# Designing a minibinder against an F5/8 type C domain-containing protein

The starting design is an 86-residue minibinder with no settled place on its target, so none of its contacts can be trusted. The target is an F5/8 type C domain-containing protein from a marine sediment metagenome, and the sequence shown may be just one domain of it.

Target: MAVRAYGRSLATYNSWVTLTSYVLTNRVIPTTYNGKSYECTTAGTSGLDEPTWNTELDSTIDDGTIVWTCQDYESIPAALTVMLDTSGQGNPPLKDVWVKSDSPAEAEFIIEGSYDGENWRRLDEMSLPHSSGRDNRHKGLENAYRFIRVSTETVASNEIEIVAGG

Starting design: SPPGPPPIKILQINQVSPDKEPGEYLVVQLVEDEEGRRYEVRARVRIGGDEPELSVPEELAASLTDDDVRMISAEAKEDVAEFRAR

The two are predicted to dock like this:
């Protein structure tokens, strides 16, 4: 039986606040979520009343002296680290590992192993995504480690899934 | 003006996996409080069951609102549903 772990970024933007200073590139979401985020493309101070948010991508909204530009709401990519404890479910030693990831940009994923969860050895690395969208890569390990950890060295990943099997 | 720190956030899901009992799943969330301190919150989710059982570190529990608990629980249920669909 394979053992799996899954992790993902859930980082989110702050809600719009009345009479608040915003600078270029700041992003907010409406106080009642509508599926979009809004990027500050003209710095200023937000208005007293929350603006009426449109949802057409790249449209602009005036708000006090600020201009917002509508963007898709996506989880903020993060430097993710996902850990799998392979001793769960009474499994035998596991040496086959699959890493699945969905990343908005090319990144290097580091695969590490540990016997104790404190001392880690770098086992391999791989570049993902291999193509646009989700990718899935296999690695055969020389040794069976109790703990397997996959991380990004840079901010690039929305999610990571680790599967270990025998 | 006196802006408060951001509210409690779920930064990422560190683990979704089956637990020991059929239909039970463990979800581990990385949660950040208003002061930037980070905690692992564990949720045991049972398919078709009541609300998730949460294990919250004592320091974080003292500052959670009912809305925070609902957010953590709802996210855990959604993550299990997504995991099962994969």
């Amino acid at each position: 039986m394979a053992v799996r772990a899954y992790g993902r970024s859930l980082a989110t933007y702050n809600s719009w606040v009345t009479l608040t200073s915003y600078v270029l590139t700041n992003r907010v979401i409406p106080t009642t979520y509508n599926g979009k985020s809004y990027e500050c493309t003209t710095a200023g101070t937000s208005g007293l009343d929350e603006p009426t948010w449109n949802t057409e991508l790249d449209s602009t909204i005036d708000d006090g002296t600020i201009v917002w530009t509508c963007q898709d709401y996506e989880s903020i990519p993060a430097a993710l680290t996902v850990m799998l404890d392979t001793s769960g479910q009474g499994n035998p030693p596991l040496k086959d590992v699959w890493v699945k990831s969905d990343s908005p940009a090319e990144a290097e994923f580091i695969i590490e192993g540990s016997y104790d969860g404190e001392n880690w050895r770098r086992l391999d690395e791989m570049s993902l995504p291999h193509s646009s969208g989700r990718d899935n890569r296999h690695k055969g390990l020389e040794n069976a480690y109790r703990f397997i950890r996959v991380s990004t060295e840079t901010v690039a990943s929305n999610e990571i899934e680790i599967v270990a099997g025998g | 003006s006196p802006p408060g720190p951001p509210p409690i956030k779920i930064l990422q899901i560190n683990q979704v996996s089956p637990d020991k009992e059929p239909g039970e799943y463990l979800v581990v969330q990385l949660v950040e409080d208003e002061e930037g301190r980070r905690y692992e919150v564990r949720a045991r989710v049972r398919i078709g069951g009541d609300e998730p059982e949460l294990s919250v570190p004592e320091e974080l529990a003292a500052s959670l609102t009912d809305d925070d608990v609902r957010m953590i629980s709802a996210e855990a249920k959604e993550d299990v549903a997504e995991f099962r669909a994969r």

Every structure and outcome here is a computed prediction, not an assay result. Each step makes two swaps in the running best. Residues belong to the binder unless marked as the target's.

## 1. P6F+E75D

P6 lies in a loop and E75 in the second helix, neither with a known partner. How do these swaps affect the predicted favourability of binding?

It is essentially unaffected, and the starting design stays. An added aromatic ring and a shorter acid leave the binder's position just as uncertain.

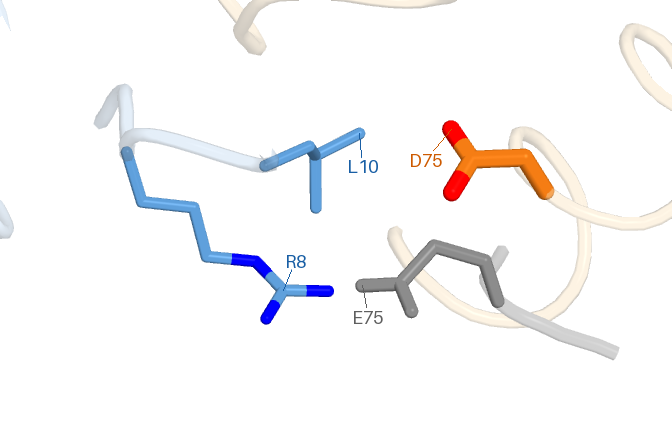
E75D near target R8 and L10, with the old side chain in gray, the new one in orange and target residues in blue. Throughout, dashed lines are the polar contacts of just the one model drawn; the text counts only contacts that most of the models share.

## 2. L11M+E75N

L11, in the first strand, and E75 have no reliable contacts. After these swaps, is the binder predicted to bind more or less avidly?

Less avidly, it seems. The strand gains a more flexible side chain and the helix loses a charge, but with neither design firmly placed, contacts cannot explain the drop.

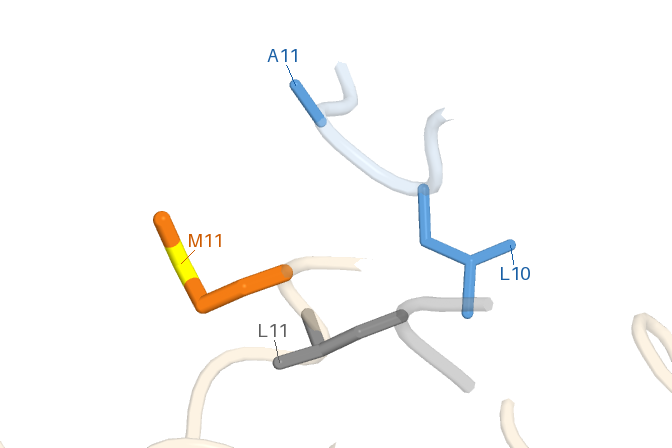
L11M near target L10 and A11.

## 3. K9Q+I13Y

K9 and I13 belong to the first strand and have no established partners. What does removing one's charge and enlarging the other do to the modelled strength of the complex?

It weakens it. The binder still has no dependable position, so the cause remains open.

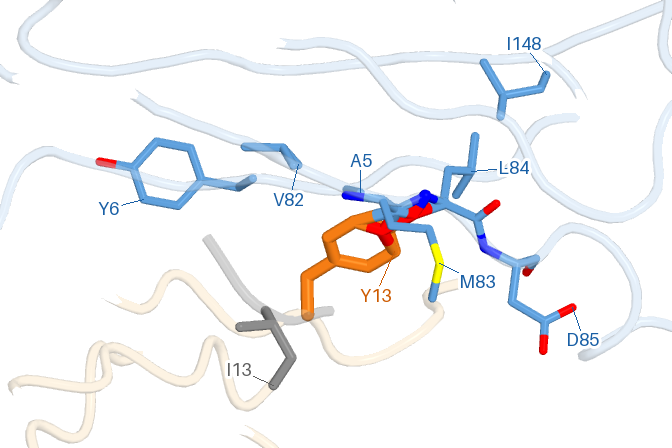
I13Y near target Y6, V82 and M83, with the old binder laid onto the new pose.

## 4. E75Q+R86V

These swaps neutralise E75 and R86, the binder's terminal residue, neither of which has a defined contact. How would you characterise the predicted impact on the bound state?

The bound state is destabilised. No reliable arrangement emerges to show which swap is responsible, and the starting design remains the running best.

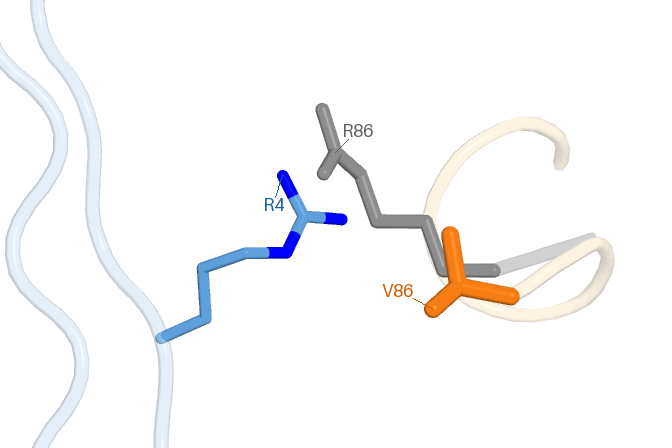
R86V near target R4, with the old binder laid onto the new pose.

## 5. N14Y+P18N

N14 and P18 sit in the first strand, without known partners. Would this pair be predicted to mature affinity?

Yes, and it becomes the running best. The binder now settles with its first strand paired along the target's strand running through Y6, R8 and L10. Y14 rests against target T81 and makes a backbone hydrogen bond with target M83, while N18 has no lasting contact.

Tyrosine offers a broad surface for packing, and replacing proline restores a backbone NH, which may make the strand more regular. Either swap, or both, could account for the gain.

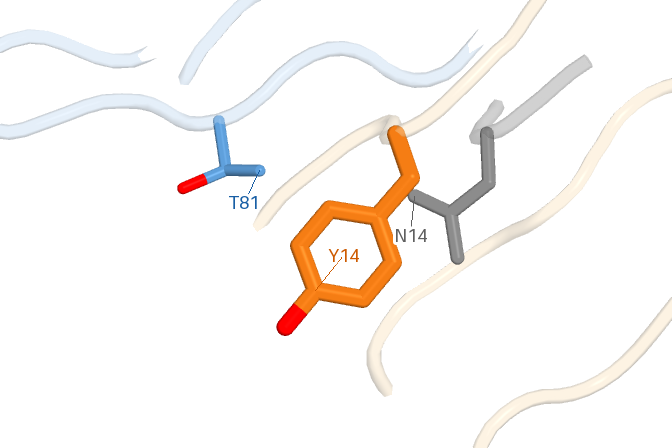
N14Y near target T81.

## 6. V16I+E78D

V16 lies against target Y6 and pairs with its backbone. E78, in the second helix, only grazes target G35 and K36. Where does this variant land in the predictions, relative to the running best?

Below it, and the binder's position becomes uncertain again. Both swaps are conservative, but an extra carbon might crowd the paired strands, or the shorter acid might fall short of the target's lysine.

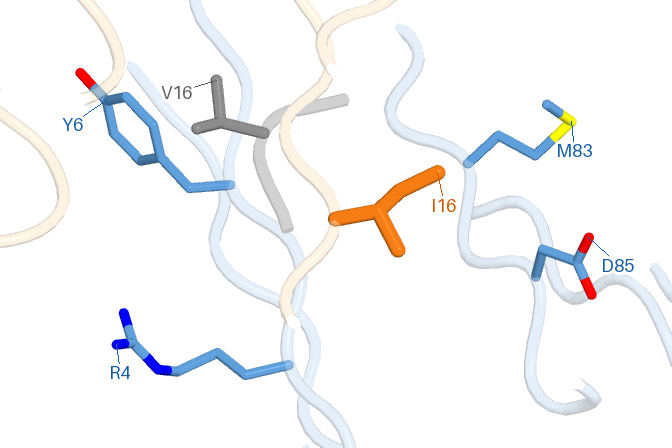
V16I near target R4, Y6 and M83, with the variant laid onto the earlier design's pose.

## 7. P7L+I13Y

P7 is a loop residue with no persistent contact. I13 pairs with the backbone of target R8 and nestles against target R8 and L10. What happens to the computed favourability of binding?

It goes down, and the binder loses its defined placement. Tyrosine may be too bulky for the space isoleucine fills. That would fit step 3 too, although I13Y has a companion swap both times.

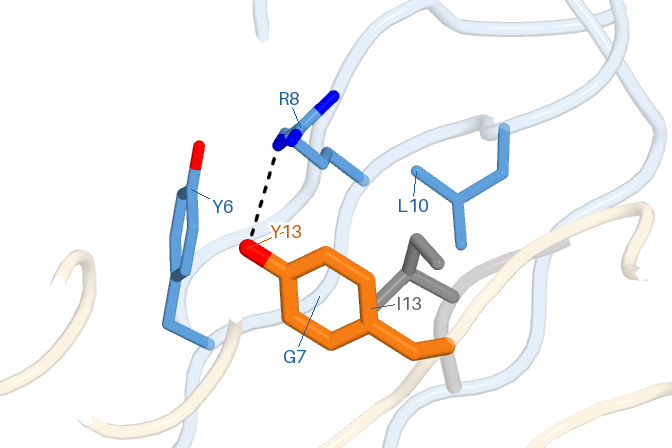
I13Y near target Y6, R8 and L10.

## 8. K9S+I10S

At the start of the first strand, K9 leans on target T12 and I10 on target L10. With serine at both, should we expect more or less avid binding?

Less avid, it seems, with no clear docking position. Serine is too short to replace either isoleucine's hydrocarbon or lysine's long stem, so this end of the strand probably loses its packing.

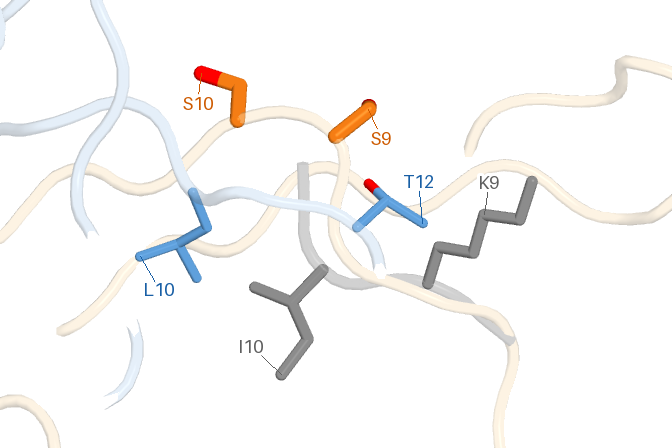
K9S+I10S near target L10 and T12, with the variant laid onto the earlier design's pose.

## 9. L11F+Q15G

L11 makes a backbone hydrogen bond with target L10, and Q15 rests on target M83. What do these swaps do to the predicted strength of the complex?

They weaken it, leaving the pose unresolved. Glycine removes a side chain and makes the backbone more flexible, a plausible cost in the middle of a paired strand. The larger ring at position 11 may also contribute.

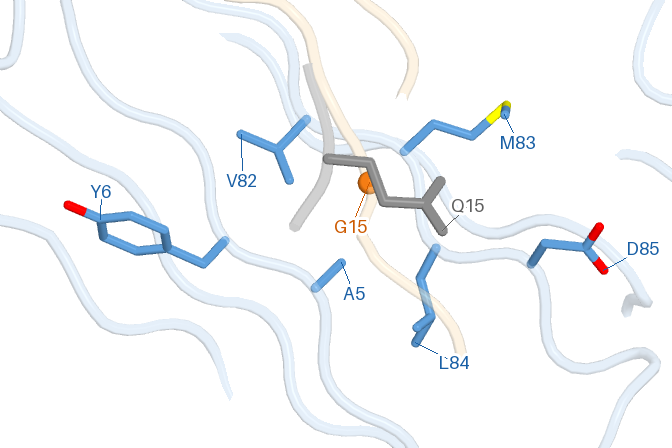
Q15G near target Y6, V82 and M83.

## 10. M71E+R86S

M71, in the second helix, lies against target Y33. R86 touches target Y6 and forms a salt bridge with target E159. How does the modelled bound state respond?

It is greatly destabilised, and no trustworthy pose remains. Glutamate puts a charge where methionine met an aromatic ring, and serine has neither arginine's reach nor its charge. The helix may therefore lose its hold at two separate places.

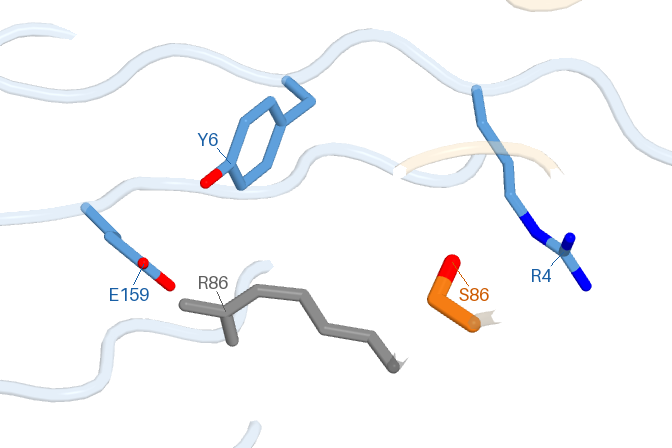
R86S near target R4, Y6 and E159.

## 11. M71F+E82A

M71 contacts target Y33, and E82, further along the helix, contacts target Y6. Would these swaps count as affinity-maturing in the model?

No, predicted affinity stays about flat, and the step 5 design is kept. F71 still meets target Y33, while A82 makes no steady contact. Elsewhere, Q12 gains target L80, R86 forms a salt bridge with target E161, and I13 stops packing against target R8. Phenylalanine seems a workable hydrophobic substitute here, though gains and losses may be cancelling.

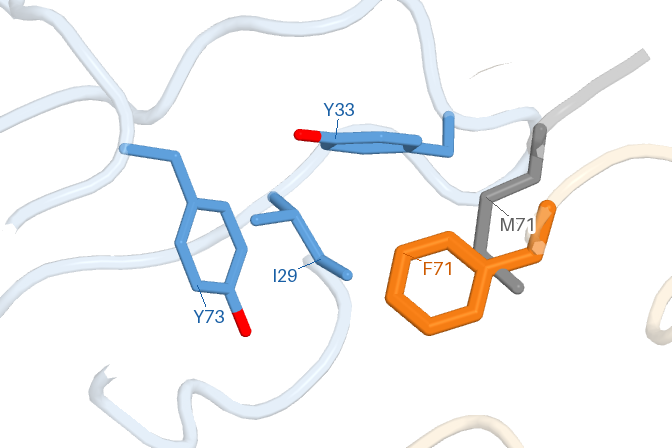
M71F near target I29, Y33 and Y73.

## 12. Q12H+F83M

Q12 sits against target S9 and hydrogen-bonds to it and to the backbone of target A79. F83, in the second helix, covers target R4 and Y6. How is this variant predicted to place against the running best?

Below it, without a well-defined pose. Histidine's rigid ring may not reproduce glutamine's hydrogen bonds, and methionine lacks the flat face that suits arginine and tyrosine neighbours.

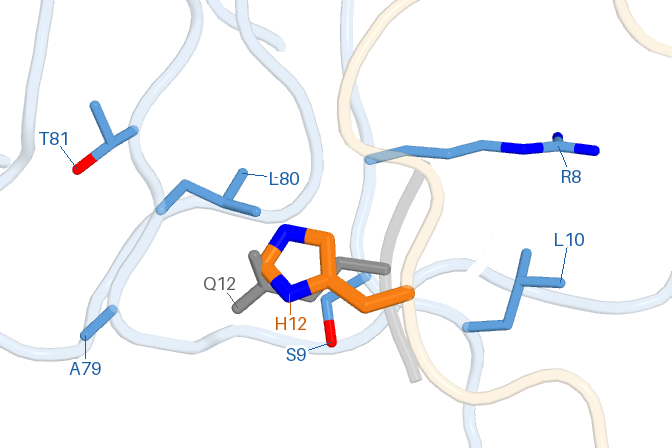
Q12H near target S9, A79 and L80.

## 13. E75L+F83Y

E75 forms a salt bridge with target R8, touches target L10 and hydrogen-bonds to target Y33. F83 lies over target R4 and Y6. How is the predicted favourability of binding affected?

It goes up sharply, making this the running best. The pose shifts, and L75 settles against target G35 and Y73. Y83 keeps the contact with target Y6 and adds a hydrogen bond to target E161. In the strand, Y14 moves from target T81 onto target V82 and M83, and Q12 gains target L80. I10 stops packing against target L10, as does I13 against target R8.

Leucine may suit the new patch better than the polar residues tried here, and tyrosine adds a hydroxyl without giving up the ring. Neither swap is tested alone, so the credit goes to the pair.

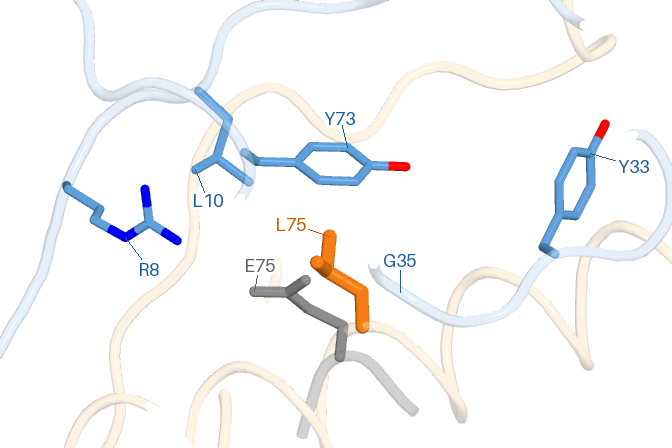
E75L near target R8, L10, Y33, G35 and Y73.

## 14. D19M+M71F

D19, in the loop after the first strand, touches target A2, hydrogen-bonds to its backbone and forms a salt bridge with target R4. M71 rests on target Y33. Is the variant expected to bind more or less avidly?

Far less avidly, it seems. M19 finds no stable partner, although F71 reaches target Y33 and Y73. The pose slips: V16 replaces Q15 as the backbone partner of target Y6, and Y14 leaves target V82 and M83. I10 and I13 regain their earlier packing.

Since M71F was tolerated in step 11, losing the aspartate anchor is the likelier cause, though that comparison involves a different pose.

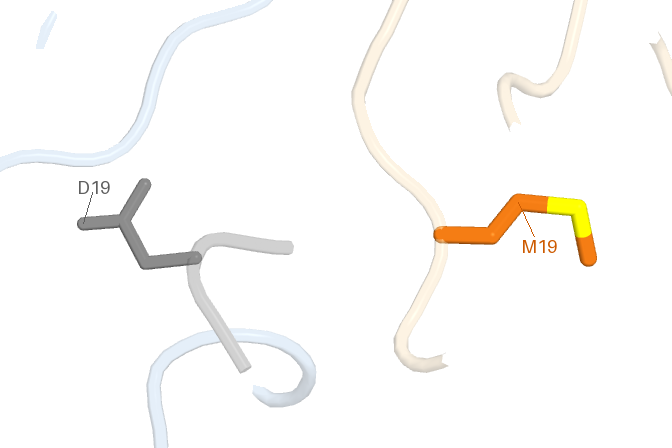
D19M with the old binder laid onto the new pose and no target residue close enough to be drawn.

## 15. Q15D+E78V

Q15 pairs with the backbone of target Y6. E78 lies against target G35 and forms a salt bridge with target K36. What becomes of the computed strength of the complex?

It weakens greatly, and the binder can no longer be placed reliably. Aspartate generally suits strands poorly, while valine cannot make the salt bridge and is less at home in a helix. Either could unsettle the interface.

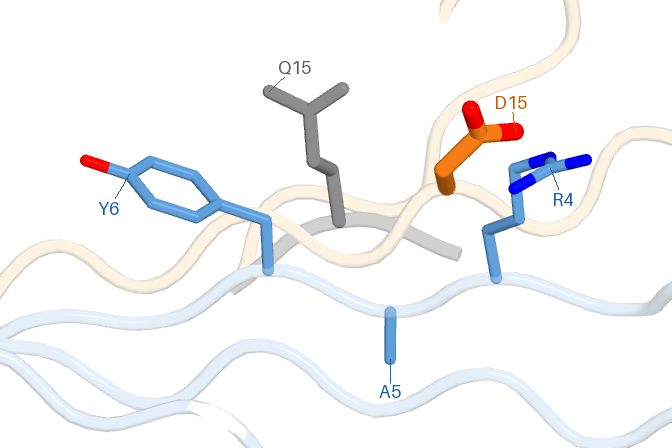
Q15D near target R4, A5 and Y6, with the variant laid onto the earlier design's pose.

## 16. K9Y+L75F

K9 touches target T12, and L75 fits against target G35 and Y73. How would you describe the predicted effect of two aromatic replacements on the bound state?

It is severely destabilised, with no firm pose. Phenylalanine may be too large for leucine's site, which would suggest that shape matters as well as hydrophobicity. However, every variant replacing K9 has fared worse, so K9Y is also suspect.

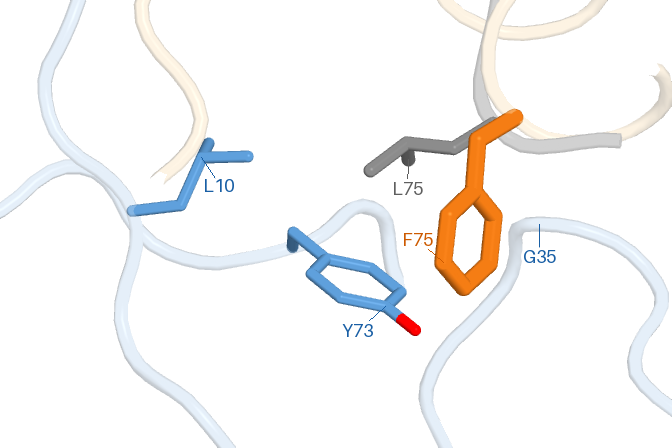
L75F near target L10, G35 and Y73, with the variant laid onto the earlier design's pose.

## 17. D67E+R86Y

D67, in the second helix, just brushes target Y33. R86 lies against target Y6 and hydrogen-bonds to it. Would these swaps be expected to mature affinity?

No, they erode predicted affinity heavily. E67 reaches target T32, but Y86 leaves target Y6 and only skims target R134. E82 also loses its salt bridge with target R8. Arginine's long, flexible side chain may secure the end of the helix, which would fit steps 4 and 10, though none of these steps isolates it.

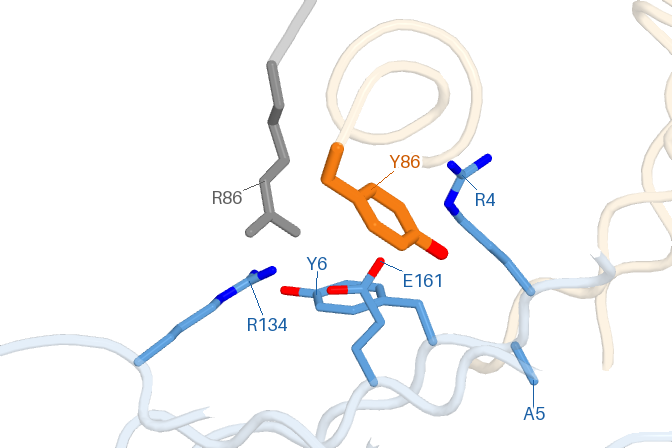
R86Y near target R4, Y6, R134 and E161.

## The best design and what the target wants

The best design overall comes from step 13 and carries N14Y+P18N+E75L+F83Y. Its predicted binding is far better than the starting design's, and its modelled interface is well defined.

Final design: SPPGPPPIKILQIYQVSNDKEPGEYLVVQLVEDEEGRRYEVRARVRIGGDEPELSVPEELAASLTDDDVRMISALAKEDVAEYRAR

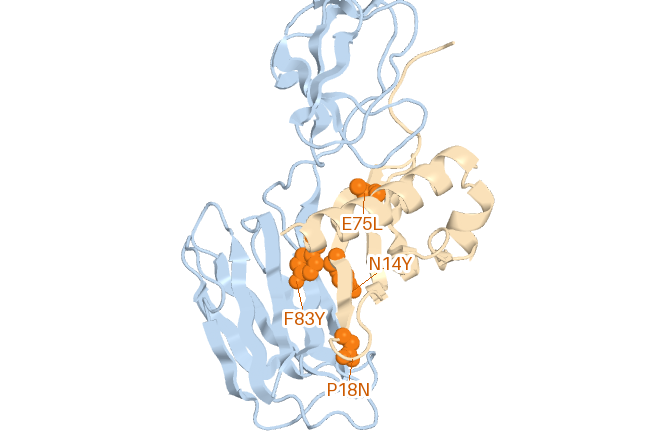
The whole final complex, with the target in pale blue, the binder in pale orange and side chains that differ from the start as orange spheres.

The predictions favor a binder strand paired with the target's backbone: L11, I13, Q15, S17 and D19 meet target L10, R8, Y6, R4 and A2, respectively. Along it, they favor lysine at 9 against target T12, glutamine at 12 for hydrogen bonds to target S9 and A79, and a compact hydrophobe at 13 against target L10. An aromatic at 14 suits target V82 and M83, and an acid at 19 suits target R4.

The second helix supplies the other main surface. Here the models favor a hydrophobe at 71 against target Y33 and leucine at 75 against target G35 and Y73. Acids at 78, 79 and 82 pair with target K36 and R8, although E82 also lies near the like charge of target D72. Tyrosine at 83 and arginine at 86 both contact target Y6, with the tyrosine also hydrogen-bonding to target E161.

The predictions discourage glycine, aspartate or proline within the paired strand, bulky rings at 13 or 75, a charge at 71, and replacing K9, D19, E78 or R86. Because all swaps come in pairs, each of these preferences is an inference.